Variants of a minibinder against a Xenorhabdus DUF3969 family protein

The target was a DUF3969 family protein from Xenorhabdus.

Target sequence: MDFDYRLQDKHAAKFVSFIILGVLYSLDKKLISIDEAEGFIFMPYVSKVVKQTKVPGALSDVDAVVKIINAACELDDLERLRPELLSESIQTLIEETFLVIKNSKEIERLVNKDVSILK

Starting binder sequence: SELDLIVRAAQEAEALAAEPGVDPKDVIRLSARAMRWILQFVESSDPGSGSGEYIAKVRSIFRHLQRARARMAGHPDAELDAAFARFRRAFG

Predicted complex (target, then binder):
């Protein structure tokens, strides 16, 4: 069975930014490792998928989210090379994610059939 | 670009492999990450999207990872070696 959450691609950047924020905050609070965060969302493939959004007026949000994901892909290297900077770097990415969420267009209401468990 | 990010990841794995006293598990972990990234990236690409620059970068990533793997030849890793074989089939 698969958990399915479906929304219009014009909302993809904001939706992904909510997920980014939850993951970054979980990293900051040491609830998950960087390896788990990478397996979930911080990989170049996710940036590629978000860039497939073609809706006019959403492109600045897409660019911002892609920049944050790409920077987060380098956190493992930062932890290895400069672990003393890791907390500050995560907090900076959180603040950038706040700006995306604050400045993004409101997500339209979902209907009940857009969230499901697929057998 | 996202492909340039993967190039840097592969270069870091090779650079780490060259360091004296390196833990082979760290090289294998970085190599596996870069390999997972490039496989997922290329397998999600549209057919016919491969420019000469794109192809050159993908081959560069593979060569960096091969060099890193060769420096760790005494430390087998079946999953990473299977990933190399998968890449060669898809891109070779």
């Amino acid at each position: 069975m698969d958990f399915d959450y479906r929304l219009q691609d014009k909302h993809a950047a904001k939706f992904v930014s909510f997920i980014i924020l939850g993951v970054l905050y979980s990293l900051d609070k040491k609830l998950i490792s960087i390896d788990e965060a990478e397996g979930f969302i911080f990989m170049p493939y996710v940036s590629k998928v978000v860039k497939q959004t073609k809706v006019p007026g959403a492109l600045s949000d897409v660019d911002a989210v892609v920049k944050i994901i790409n920077a987060a892909c380098e956190l493992d290297d930062l932890e290895r090379l400069r672990p003393e900077l890791l907390s500050e770097s995560i907090q900076t990415l959180i603040e950038e994610t706040f700006l995306v969420i604050k400045n993004s267009k409101e997500i339209e209401r979902l209907v009940n059939k857009d969230v499901s468990i697929l057998k | 670009s996202e492909l340039d990010l993967i190039v840097r990841a592969a270069q870091e794995a090779e650079a780490l492999a060259a360091e004296p006293g390196v833990d082979p598990k760290d090289v294998i972990r970085l190599s596996a990450r870069a390999m997972r990234w490039i496989l997922q990236f290329v397998e999600s690409s549209d057919p016919g999207s491969g420019s000469g620059e794109y192809i050159a970068k993908v081959r560069s990533i593979f060569r960096h990872l091969q060099r890193a793997r060769a420096r760790m030849a005494g430390h087998p890793d079946a999953e990473l070696d299977a990933a190399f074989a998968r890449f060669r089939r898809a891109f070779g």

However plausible they look, the structures and binding effects described here were computed, not measured.

The first variant carried E12R, which in the prediction seemed to help binding greatly. In the starting design, E12 on binder helix 1 formed a salt bridge with target R80. The arginine changed partners, lying against target D77 and pairing with its carboxylate. Since both side chains made a salt bridge, the gain probably came from the surroundings: with E74, D76 and D77, this part of the target is mostly acidic and should suit a positive charge. This variant became the working design.

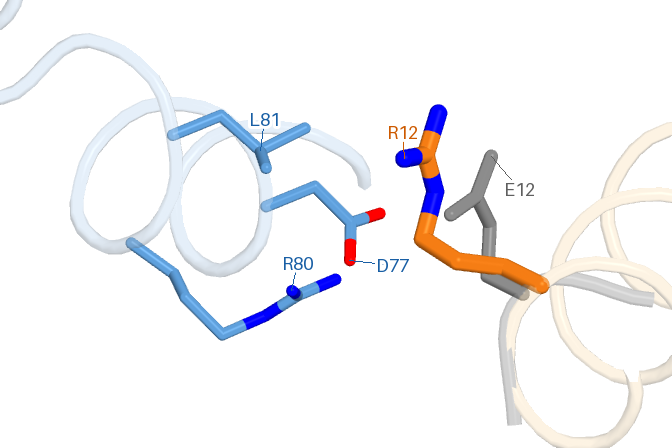
E12R near target D77, R80 and L81, with the old side chain in gray, the new one in orange and target residues in blue. Each close-up shows one of several predicted models, with close polar atoms joined by dashes; the text goes by what most predictions agree on, which may be fewer bonds.

In terms of predicted binding, L16Y made the binder far inferior to the working design. L16, on helix 1, had no consistent partner, whereas the tyrosine rested against target R80. Elsewhere, binder S45 gained a hydrogen bond to target K48, and binder F41 lost touch with target Y45. These shifts did not readily explain so large a drop, and leucine stayed.

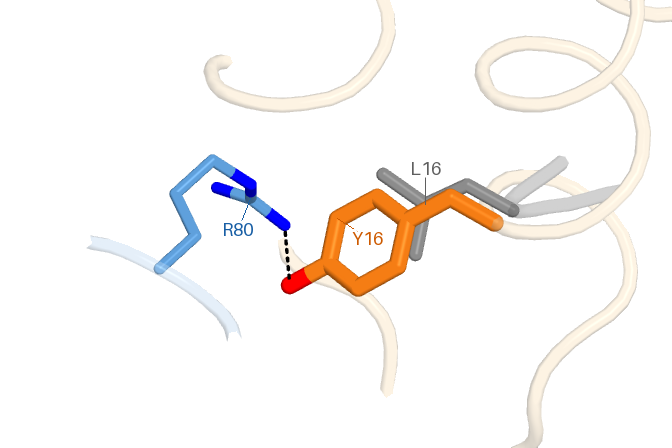
L16Y beside target R80.

With W37H engineered into helix 2, the target was expected to find the binder a much looser partner. The tryptophan lay across target P44 and C73, while the smaller, more polar histidine reached only P44. Binder E2 picked up target K48 and binder R36 paired with target D35, but apparently neither made up for the nonpolar surface the indole had covered. W37 was retained.

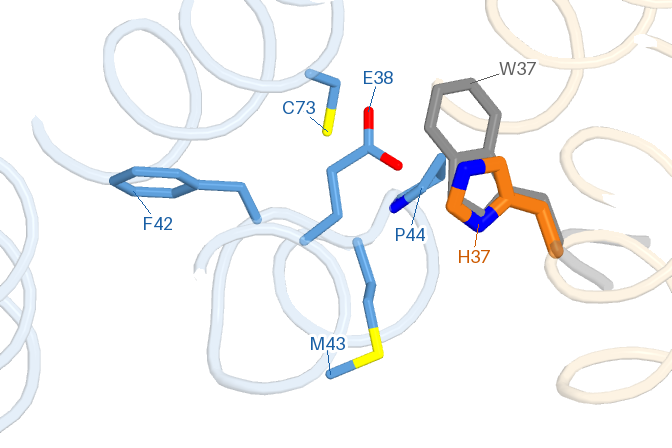
W37H with target E38, F42, M43, P44 and C73.

The variant combining L5Y and W37M, modelled with the target, was seemingly a far weaker binder and was set aside. In the working design, L5 on helix 1 sat against target P44, N70 and E74, sharing the proline with binder W37. The variant could not be placed reliably, so its contacts were unknown. Reshaping both side chains may have spoiled a shared nonpolar contact, though neither edit could be blamed individually.

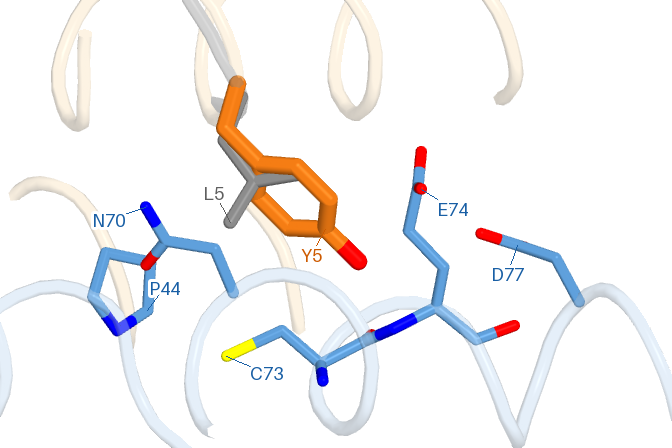
L5Y, superimposed on the earlier design's pose, with target P44, N70, C73, E74 and D77.

L5R on its own seemed to hurt computed binding badly. The arginine kept contact with target N70 and formed a salt bridge with E74, but gave up P44. Binder R8 meanwhile lost its own bridge to E74, and binder R12 no longer lay against target D77, although binder D26 and R36 gained bridges to target R80 and D35, respectively. The likely reading was that R5 sacrificed nonpolar contact to compete for an acid that already had a partner. L5 stayed.

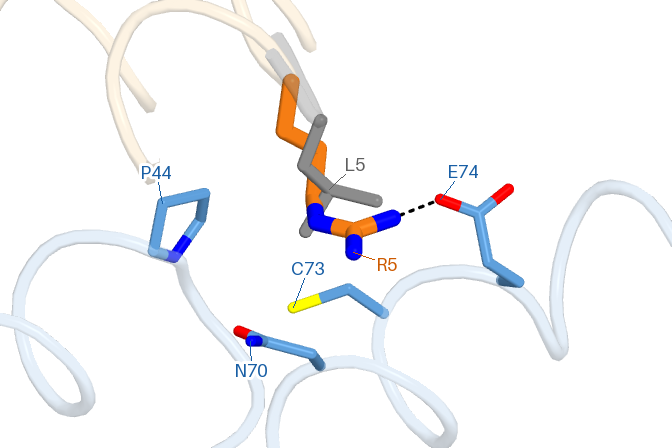
L5R with target P44, N70, C73 and E74.

Together, E2Y and R12L left the binder far inferior to the working design in modelled binding, and neither was kept. Near the start of helix 1, the tyrosine still touched target P44 and S47 and added K48, but lost the glutamate's contact and salt bridge with K51. Leucine at position 12 still lay against target D77, with no charge to offer it. Losing these ionic pairs was a plausible cause, but this variant could not separate the edits.

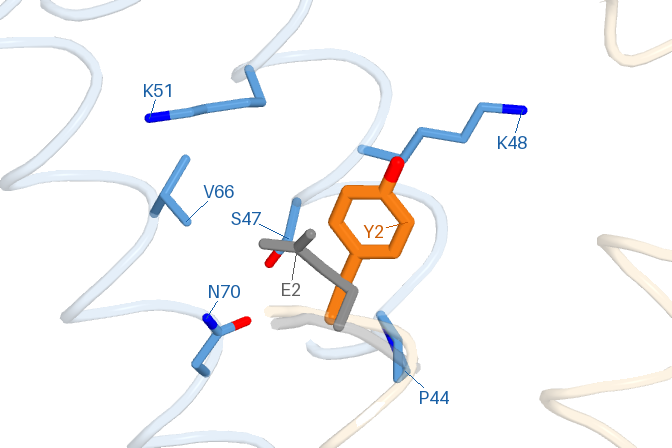
E2Y with target P44, S47, K48, K51, V66 and N70.

With L30K and S44N built into helix 2, the binder was predicted to be a tighter partner. L30 had only grazed target D76, D77 and R80, whereas the lysine formed salt bridges with D76 and D77. The asparagine leaned on target Y45 as the serine had. Elsewhere, binder L16 and E19 engaged target R80, binder R36 paired with target D35, and binder R29 was no longer close to the like charge of R80. Adding a cation at the acidic patch was the more obvious explanation, though neither edit was tried alone. Both joined E12R in the working design.

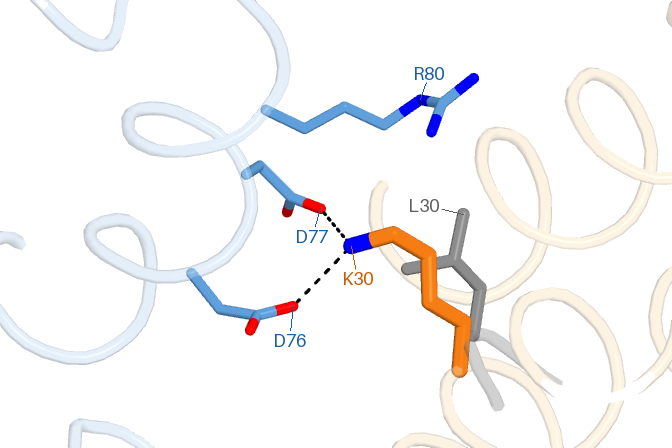
L30K with target D76, D77 and R80.

Modelled in the complex, the variant with R12H and K30H looked a far weaker binder and was dropped. Binder R12 had paired with target D77, and binder K30 with target D76 and D77. No trustworthy placement emerged for the variant. Histidine is shorter than either residue and mostly uncharged at neutral pH, so it was presumably a poor substitute opposite these aspartates.

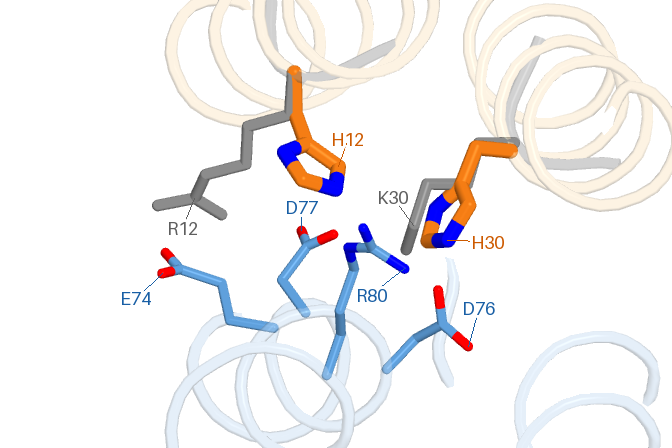
R12H and K30H, superimposed on the earlier design's pose, with target E74, D76, D77 and R80.

G48E seemed not to matter for predicted binding. The glycine, in a binder loop, made no lasting contact, and the glutamate only brushed target K48. The opposite charges formed no salt bridge, which may be why little changed. The glycine stayed.

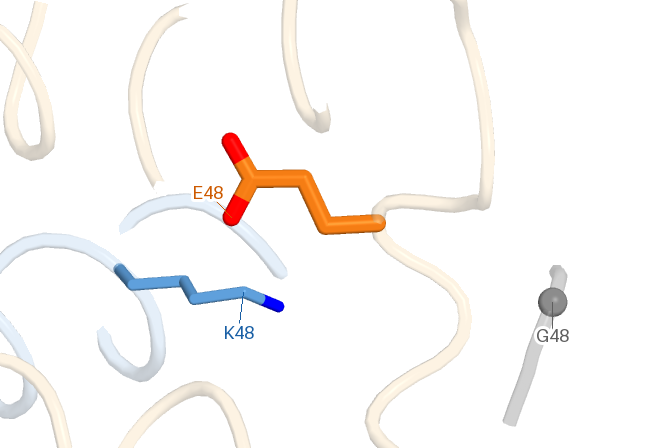
G48E near target K48, with the old binder superimposed on the new pose.

As far as computed binding went, Q40Y made the binder inferior to the working design. Q40 on helix 2 rested against target Y45, and the tyrosine kept that contact while extending to M43. Binder E2 and S45 also gained contacts with target K48, and binder R12 paired with target E74. The added contacts gave no reason for the decline, and the edit was not kept.

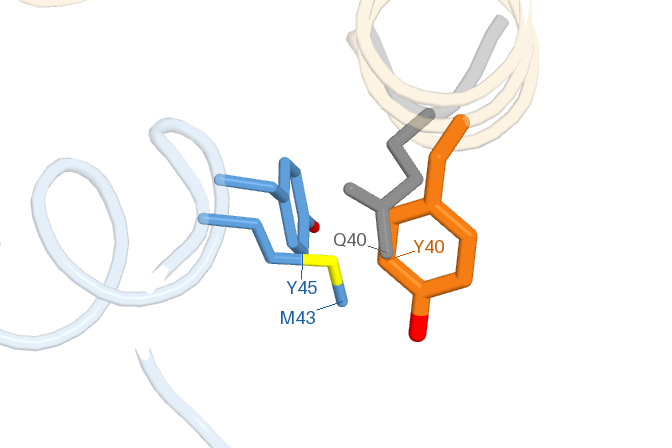
Q40Y with target M43 and Y45.

Given F41Y, the next position along helix 2, the target was expected to find the binder a looser partner. The phenylalanine touched target P44, Y45 and K48, but the tyrosine kept only K48. Its hydroxyl may have shifted the ring off the nonpolar surface, a loss that hydrogen bonds from binder E2 to target N70 and binder S45 to target K48 apparently did not repay. F41 remained.

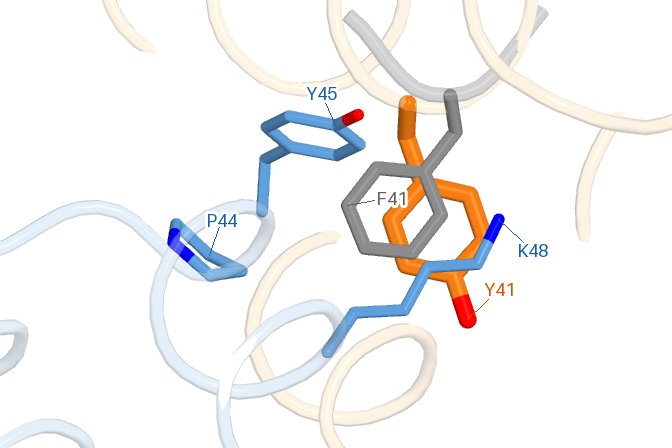
F41Y with target P44, Y45 and K48.

The variant carrying I6K and L16I, both on helix 1, was modelled as a much weaker binder and was discarded. I6 had rested on target P44 and L16 on target R80, but the new complex was too uncertain to read. Putting a charge against the proline ring could have been costly, as could a beta-branched residue in place of a helix-friendly leucine. The two possibilities could not be told apart.

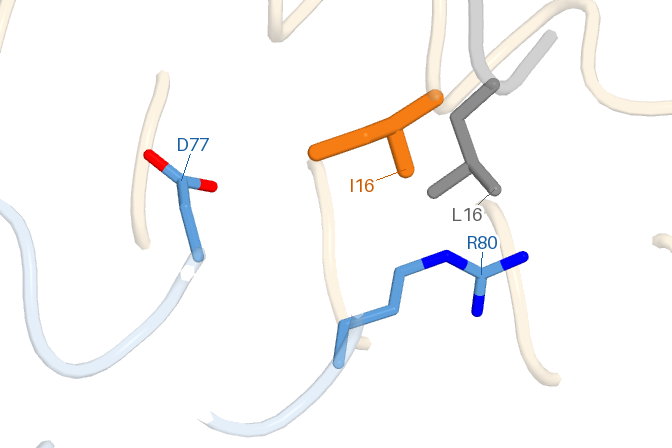
L16I, superimposed on the earlier design's pose, with target D77 and R80.

E2W appeared to make little difference to modelled binding. The tryptophan gave up the salt bridge to target K51 but still touched P44, S47 and K51, adding contact with K48 and a hydrogen bond to S47. The extra surface perhaps balanced the lost charge pair. That bridge thus looked replaceable, which hinted, without proving it, that R12L had been the costlier edit when combined with E2Y. The working design kept E2.

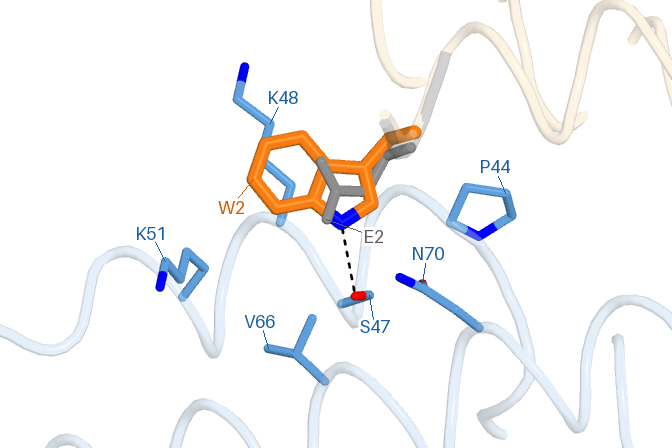
E2W with target P44, S47, K48, K51, V66 and N70.

For binding the target, L16E was predicted to leave the binder far inferior to the working design. L16 lay against target R80, yet the glutamate found no stable partner, not even that arginine. Salt bridges from binder E19, K30 and R36 to target R80, D76 and D35, respectively, also disappeared. Taken with L16Y, this suggested that the position suits a moderately sized nonpolar side chain, perhaps to keep its neighbours in place. Leucine was kept.

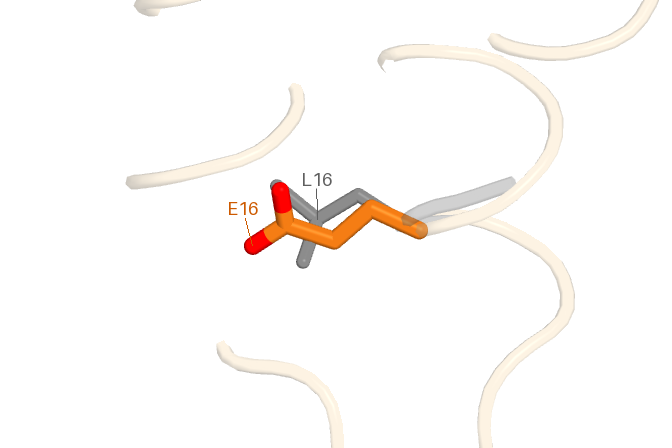
L16E, with the old binder superimposed on the new pose and no target residue near enough to draw.

With R12P introduced, the binder was computed to be a far looser partner. The arginine's contact and salt bridge with target D77 vanished, and the proline made no regular contact in their place. Proline also lacks the backbone NH needed for helical hydrogen bonding, so it may have disturbed helix 1 as well as removing the charge. R12 stayed.

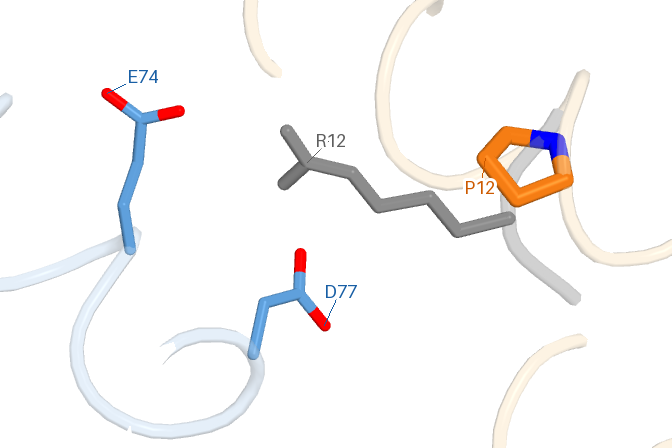
R12P with target E74 and D77.

The N44H variant, modelled in complex, was seemingly no different as a binder. The histidine on helix 2 leaned on target Y45, as asparagine and serine had, suggesting a fairly tolerant position. Binder L16 lost its contact with target R80 at no evident cost, so that contact alone probably did not explain the preference for leucine there. The edit was not carried forward.

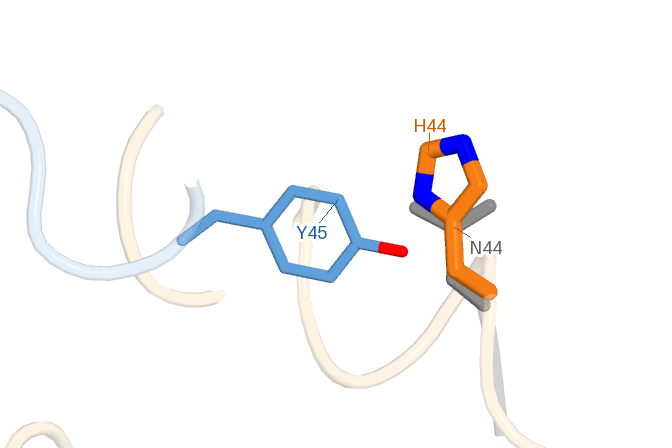
N44H beside target Y45.

L5Q with K30L seemed to hurt predicted binding severely. The glutamine still touched target P44, but replaced the leucine's close fit against N70 and E74 with hydrogen bonds to the N70 backbone and to E74. Leucine at position 30 lost the bridges to target D76 and D77, merely skimming D77 and R80. Binder R12 gained a bridge to target E74, while binder R8 and E19 lost theirs and binder R33 lost its hydrogen bond to the backbone of target C73. Either edit could have contributed, and both were rejected.

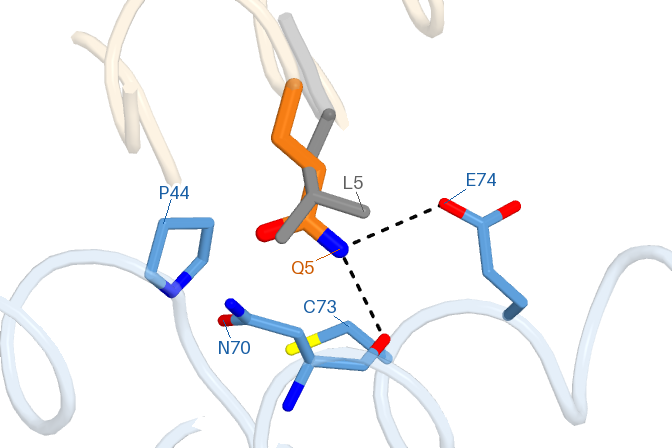
L5Q with target P44, N70, C73 and E74.

In terms of expected binding, R29A made the binder inferior to the working design. The arginine on helix 2 had formed a salt bridge with target D76, and the alanine made no persistent contact. Binder R12 gained a bridge to target E74, apparently without making up the difference. This again fitted a preference for positive charge opposite the acidic patch, and R29 was retained.

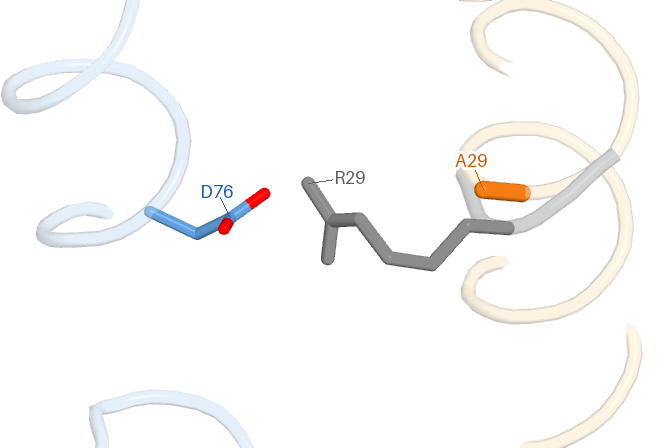
R29A beside target D76.

The best design overall carried E12R, L30K and S44N. It was predicted to bind far better than the starting design, with a confidently modelled interface.

Final binder sequence: SELDLIVRAAQRAEALAAEPGVDPKDVIRKSARAMRWILQFVENSDPGSGSGEYIAKVRSIFRHLQRARARMAGHPDAELDAAFARFRRAFG

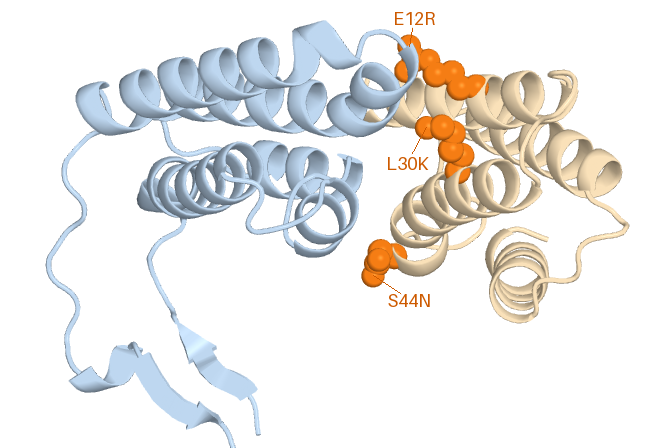
The whole final complex, with the target in pale blue, the binder in pale orange and the side chains that differ from the start as orange spheres.

Taken together, the predictions favored a binder with a nonpolar cluster around target P44 and long, positively charged side chains facing the target's acids. The cluster consisted of binder L5, I6, W37 and F41, aliphatic on helix 1 and aromatic on helix 2. Binder R12, R29 and K30 met target D76 and D77, with binder R8, R33 and R36 pairing with target E74, E38 and D35, although those latter positions were never edited. Leucine was preferred at binder position 16 and glutamine over tyrosine at 40, while positions 2, 44 and 48 each tolerated a substitution. The models argued against making the cluster more polar, even by a hydroxyl, against replacing the cations opposite the aspartates with neutral residues, and against proline at position 12. Nor did they reward extra contacts for their own sake, since several variants gained hydrogen bonds or salt bridges and were still predicted to bind less well.